Biochemist: The target is an EfeO-type cupredoxin-like domain-containing protein from unclassified Nitrospirota.

Target sequence: MTVGLSRLAALLVLAVVHGCSTMPETTGTGTVLHVAIHDHVSPDMLIAHLGDEIRWQNVSEKTIRIGLLGSRAYDHVSCQHGFSWLGHLRDFATIDPGDYVSLCFSHTGIVRYNVWLDADDLRGSMSPTASIKIERAS

Starting minibinder sequence: QNFLEELQKDPDKFKEYIKMIIYLRIGQGLLDISEEDAEKLVENPEFLQQFAQKMQEYFDNGGSQEEFDKAIVKFIQYYHQQQQ

The two are predicted to dock like this:
Amino acid sequence: MTVGLSRLAALLVLAVVHGCSTMPETTGTGTVLHVAIHDHVSPDMLIAHLGDEIRWQNVSEKTIRIGLLGSRAYDHVSCQHGFSWLGHLRDFATIDPGDYVSLCFSHTGIVRYNVWLDADDLRGSMSPTASIKIERAS
Amino acid sequence: QNFLEELQKDPDKFKEYIKMIIYLRIGQGLLDISEEDAEKLVENPEFLQQFAQKMQEYFDNGGSQEEFDKAIVKFIQYYHQQQQ
């Protein structure tokens, strides 16, 4: 029954990882899809597959912020950069000039978000809502 | 994950983090607070202390991220109303 013990040990490891992190083990595709942000979000509609890395690149001279709208999509990611604080995945990030943040989504659906193009003028700098449609690879 | 410790260590960074939360929730229509009043809240040391304590208690008790986000919105809105 060594296989059964190995499965139990693996389950315990997975449970510990699950309990210590909101991010499951990545199965990433190796694909990186870029969203460039200067005076607008481009592209503002993106089609991605499960495990693709979505990279939001700040190509402006201002500090910007990105916020995911009311979806549990951010609860099921397999990678992240810039969306974590004190070990907790957050639904927002700050992006300094020339920097990027990223997520890999591990479920299908539509993720909607806004970008504030000037972190010092949140009321006046909110971009139109943008979206990512995450599909299964075919 | 010690939010009270983080507040003590770097209050300005903690204030900027809380400001991001508040402005995002205002932009999403989830908080009914003016930006002027939001700035007053973030500069209030008692608010920051209670916010950090609420965050710490919530995560110590194993709450989900979704439930935490909703609870924080309610806490901010009620705190603001108590100051009126």

Structural biologist: All structures and effects on binding here are computed predictions, not measurements.

Biochemist: The first step is Q65N, in the binder's helix 5. What happens?

Structural biologist: Predicted binding is unchanged. Asparagine keeps the amide on a shorter side chain and, like glutamine, rests against the target's Y74. The starting design remains the reference.

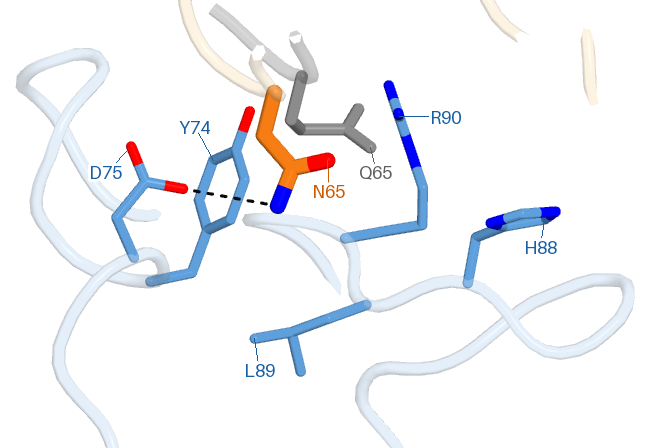
Q65N near target Y74, L89 and R90, with the old side chain gray, the new one orange and target residues blue. The close-ups each come from a single predicted structure, whose polar contacts are dashed; the text counts only contacts that most of the models share.

Biochemist: What about Y17Q, in helix 2?

Structural biologist: It makes no real difference to predicted binding. Tyrosine touches target W85, R90 and F92 and hydrogen-bonds to R90; glutamine keeps only W85. New hydrogen bonds from binder Q65 to target H88 and the L89 backbone may compensate.

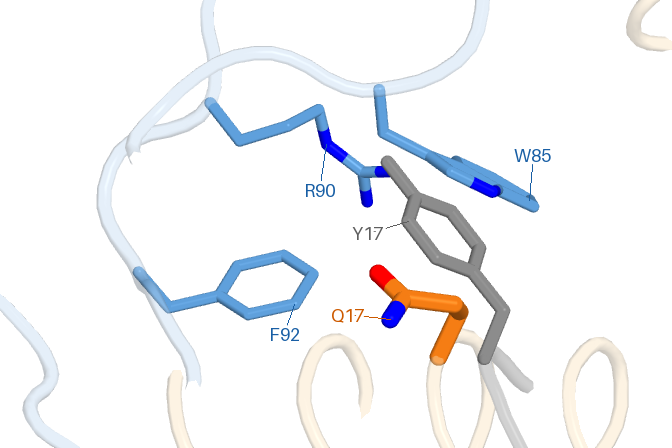
Y17Q with target W85, R90 and F92.

Biochemist: And Q28V, M55I and Q65F together?

Structural biologist: That variant is predicted to bind more weakly. In the reference, binder Q28 hydrogen-bonds to the target's L68 backbone, M55 grazes W85, and Q65 meets Y74. Valine cannot make that side-chain bond, but the variant has no reliable placement, so the cause stays open.

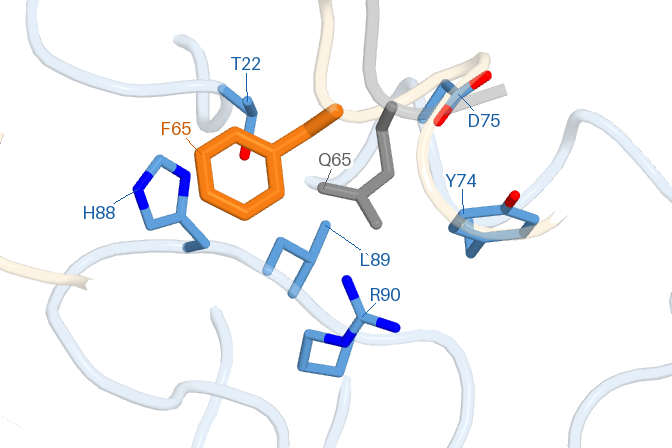
Q65F, overlaid on the reference pose, near target Y74, H88 and R90.

Biochemist: How do R25L, Q28M and F59K fare?

Structural biologist: They bring a large predicted loss, and the binder's position becomes uncertain. They remove the groups that form a salt bridge to target D91, a hydrogen bond to the L68 backbone and an aromatic contact with H88. Any of these could matter.

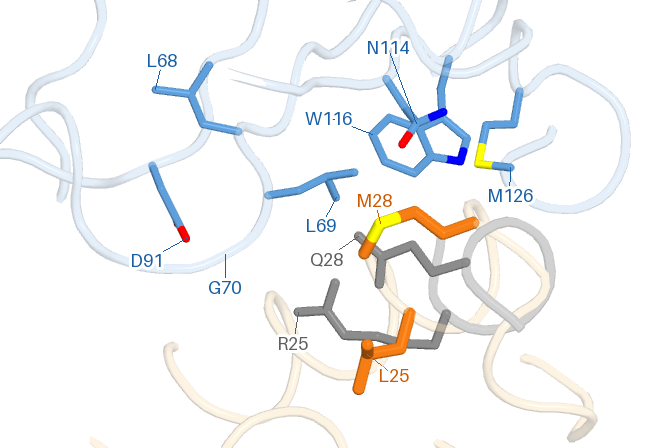
Q28M and R25L with target L68, L69, D91 and W116.

Biochemist: What does F3Y do in helix 1?

Structural biologist: Predicted binding stays about level. Phenylalanine lies against target W85 and L86, while tyrosine retains only L86. The salt bridge from binder E16 to target R65 also goes, suggesting it is dispensable.

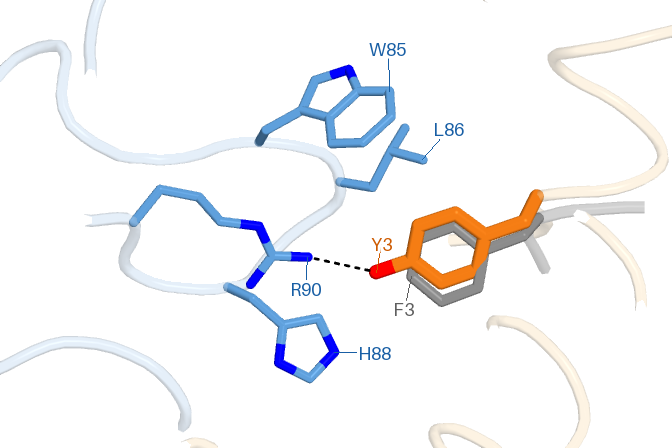
F3Y with target W85, L86, H88 and R90.

Biochemist: Next come L24K, R25Q and E35R.

Structural biologist: Predicted binding is much weaker, with no trustworthy pose. Binder L24 sits against target G67, F92 and W116, a nonpolar patch that probably suits lysine poorly. But R25Q also removes the charge paired with target D91, and E35R puts a positive charge by target R123, so the effects can't be separated.

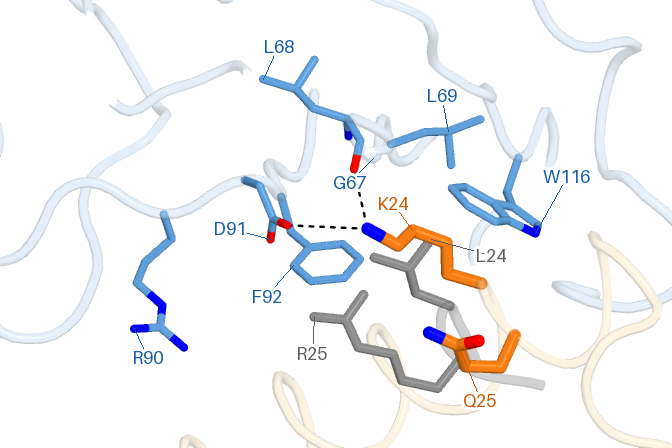
L24K and R25Q with target G67, D91, F92 and W116.

Biochemist: And E6H alone?

Structural biologist: It is predicted to weaken binding. The glutamate lies along target W85 and L86 with no salt bridge, so its shape or the binder's overall charge may matter. Histidine's contacts can't be modelled reliably enough to say.

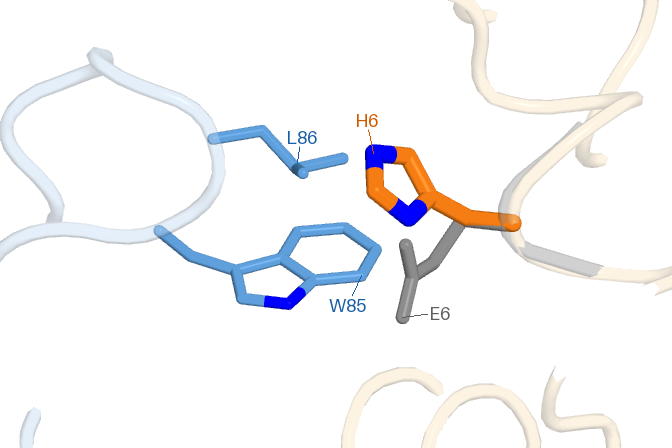
E6H, overlaid on the reference pose, beside target W85 and L86.

Biochemist: What if E6K, Y17K and E66L are combined?

Structural biologist: Predicted binding is reduced, and the docking is doubtful. Binder E66 normally forms a salt bridge with target R72, which leucine cannot do. The lysines also add positive charge toward an arginine-rich surface, where Y17 meets target R90, so repulsion is plausible.

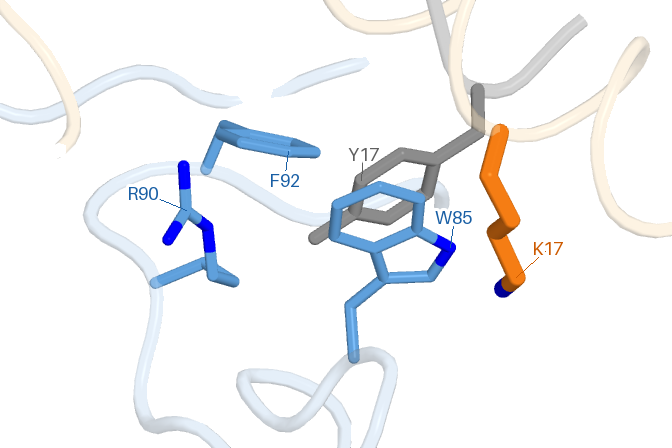
Y17K with target W85, R90 and F92.

Biochemist: How about F14V, in helix 2?

Structural biologist: There is no appreciable predicted change. Valine still reaches target W85, and binder K13 now touches it too, so a smaller hydrophobic side chain seems sufficient. The reference is still the starting design.

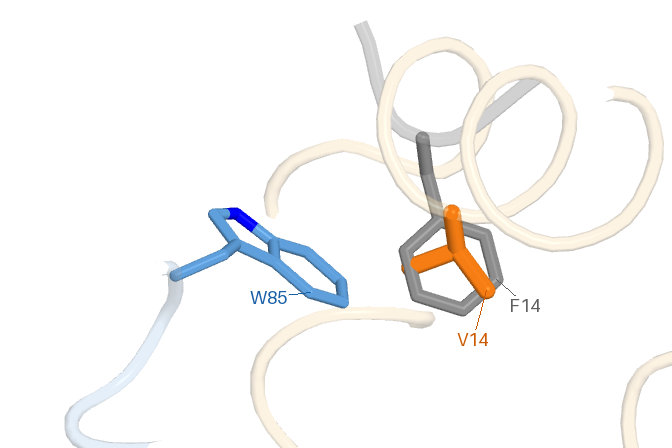
F14V beside target W85.

Biochemist: Then E16H, Y23E and E35R?

Structural biologist: The result is a predicted loss, without a dependable structure. Binder E16 and E35 are acids next to target R65 and R123, while Y23 covers target L122. Removing those acids and putting a charge against leucine could each be costly.

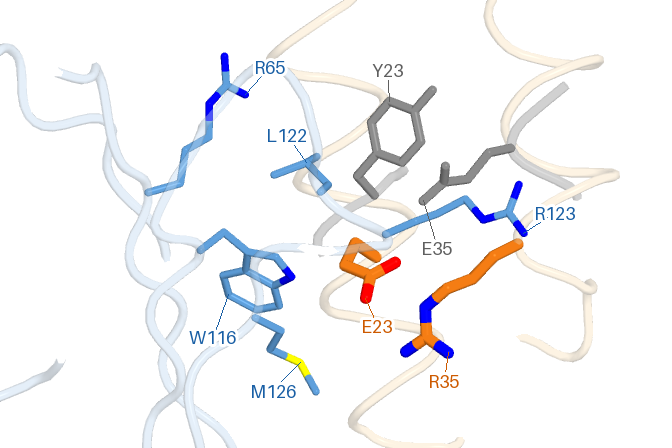
Y23E and E35R with target R65, L122 and R123.

Biochemist: What comes of F3S, Y17G and L24Y?

Structural biologist: This version is predicted to bind more weakly, and its pose is unresolved. Serine and glycine remove rings that contact target W85, and glycine may loosen helix 2. Tyrosine might also crowd the space leucine fills by target F92 and W116.

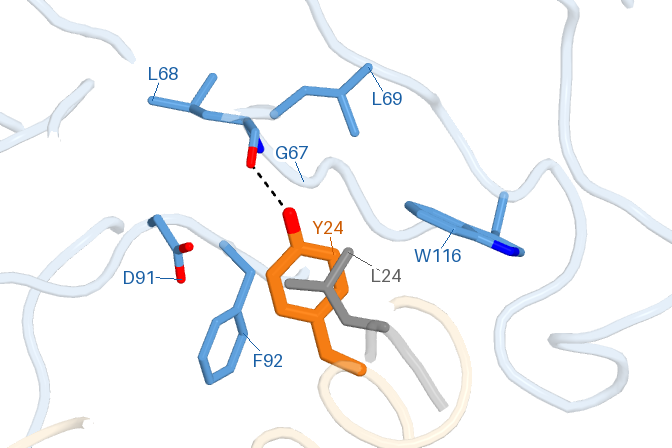
L24Y with target G67, F92 and W116.

Biochemist: And M55E, in helix 4?

Structural biologist: Predicted binding is greatly improved, and this becomes the reference. Methionine only brushes target W85, and glutamate only brushes target R90. An acid near that arginine may help electrostatically, and binder K19 gains contact with target L122, but these modest changes don't explain so large a gain.

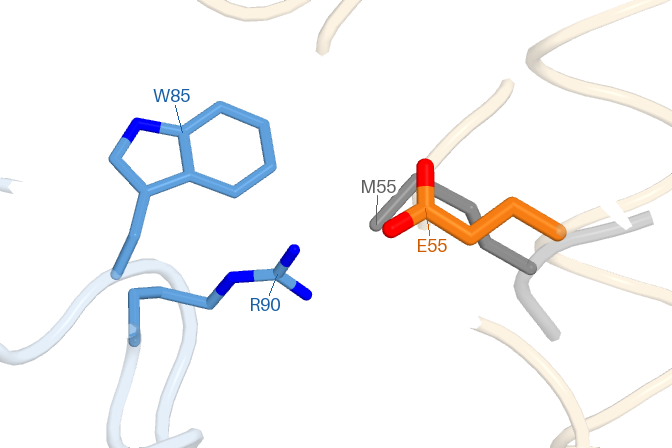
M55E with target W85 and R90.

Biochemist: With E55 in place, what does E35D do?

Structural biologist: It is predicted to weaken binding. Glutamate rests against target R123, and the shorter aspartate forms a salt bridge with it. Binder L24 regains target W116, but loses D91, and binder K19 leaves L122. Apparently a new salt bridge need not improve the whole interface.

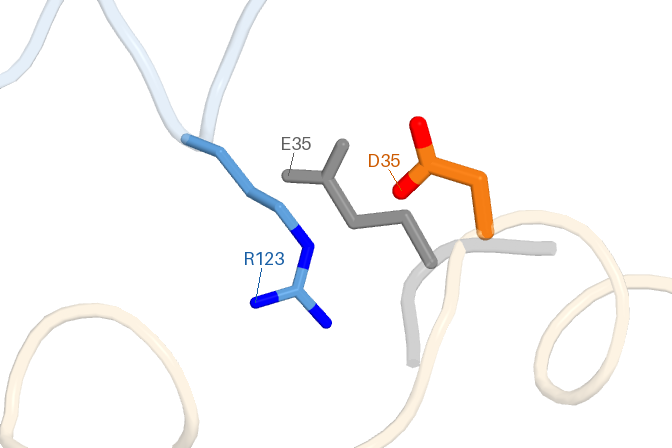
E35D beside target R123, with the old binder overlaid on the new pose.

Biochemist: What about D69T, in helix 5?

Structural biologist: Predicted binding is weaker. Aspartate hydrogen-bonds to target Y74 and pairs with R90, whereas neutral threonine holds no lasting contact. The binder shifts, with its Q1 leaving target H88 and its E6 leaving W85, so the aspartate may help set its orientation.

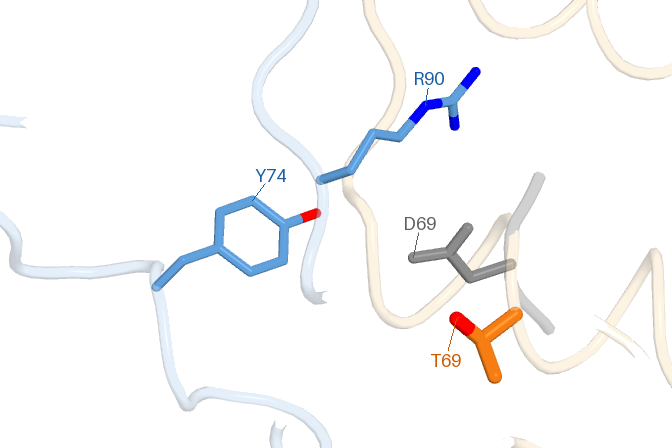
D69T with target Y74 and R90.

Biochemist: Now E16Q, M20D and L24I, all in helix 2.

Structural biologist: Together they are predicted to strengthen binding and join E55 in the new reference. Binder E16 forms a salt bridge with target R65, but Q16 makes no persistent contact. D20 takes over that bridge and still touches F92, though it lacks methionine's contact with W116. Position 24 trades target G67 and D91 for R65 and W116, keeping F92. As the pose shifts, binder I26 reaches target L122 and Q28 reaches W116. The acid and branched hydrophobe seem well matched to this patch, but no substitution can be credited alone.

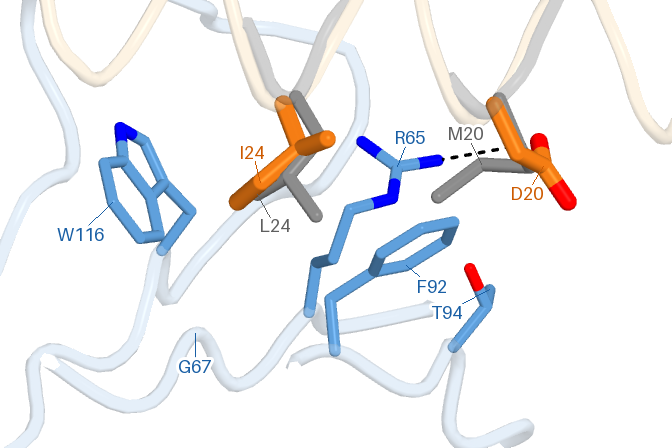
L24I and M20D with target R65, F92 and W116, the old binder overlaid on the new pose.

Biochemist: How does Q65N do on this reference?

Structural biologist: Here it gives a predicted loss. Asparagine keeps glutamine's contact with target Y74 and adds one with L89, including a backbone hydrogen bond. Binder E55 even gains a salt bridge to target R90. The contacts don't account for the loss, but since Q65N is neutral in the starting design, its effect evidently depends on context.

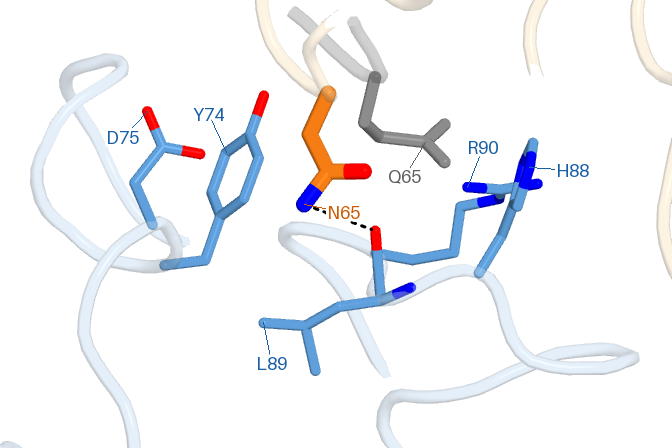
Q65N with target Y74, L89 and R90.

Biochemist: And D69T on the same reference?

Structural biologist: It is predicted to bind far more weakly. Aspartate hydrogen-bonds to target Y74 despite sitting near the like-charged D91. Threonine removes that repulsion and bonds to D91 instead, while binder I26 loses target L122 and E66 loses its packing with S71. Both D69T variants give up the bond to Y74, which suggests it matters.

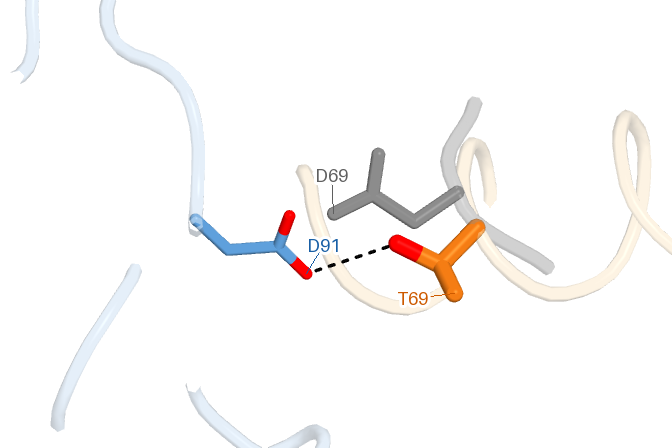
D69T beside target D91, with the old binder overlaid on the new pose.

Biochemist: Which design comes out best overall?

Structural biologist: The one carrying E16Q, M20D, L24I and M55E. It is predicted to bind much more tightly than the start, with a confidently modelled interface.

Final sequence: QNFLEELQKDPDKFKQYIKDIIYIRIGQGLLDISEEDAEKLVENPEFLQQFAQKEQEYFDNGGSQEEFDKAIVKFIQYYHQQQQ

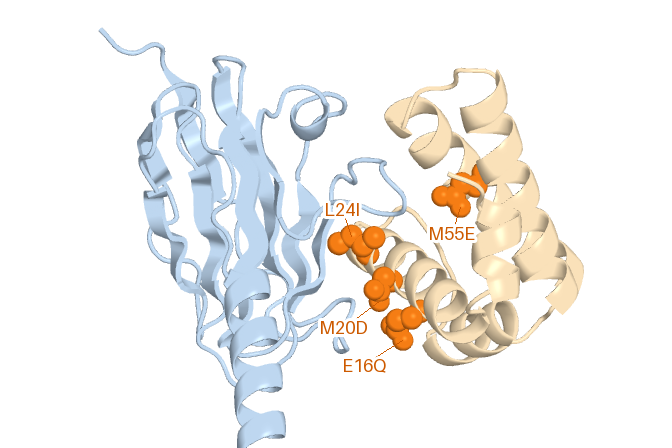
The final complex, with the target pale blue, the binder pale orange and side chains that differ from the start as orange spheres.

Biochemist: So what does this target want from a binder?

Structural biologist: The predictions favor nonpolar cover for its exposed hydrophobic residues, with acids near its arginines. Binder F3, E6, F14 and Y17 gather around target W85. I21 and I24 meet target F92, with I24 also on W116, while Y23 and I26 cover L122 and F59 meets H88. The favored acids are D20 against target R65, E55 near R90, and D69 bonded to Y74. Binder R25 supplies a positive partner for target D91.

Positions 3, 14 and 17 individually tolerate tyrosine, valine and glutamine, respectively, in the starting design. The predictions argue against histidine at 6, threonine at 69, and shortening E35 or, in the final design, Q65. Adding positive charge or stripping several aromatic rings also looks unfavorable, though that evidence comes mainly from combined substitutions with uncertain poses.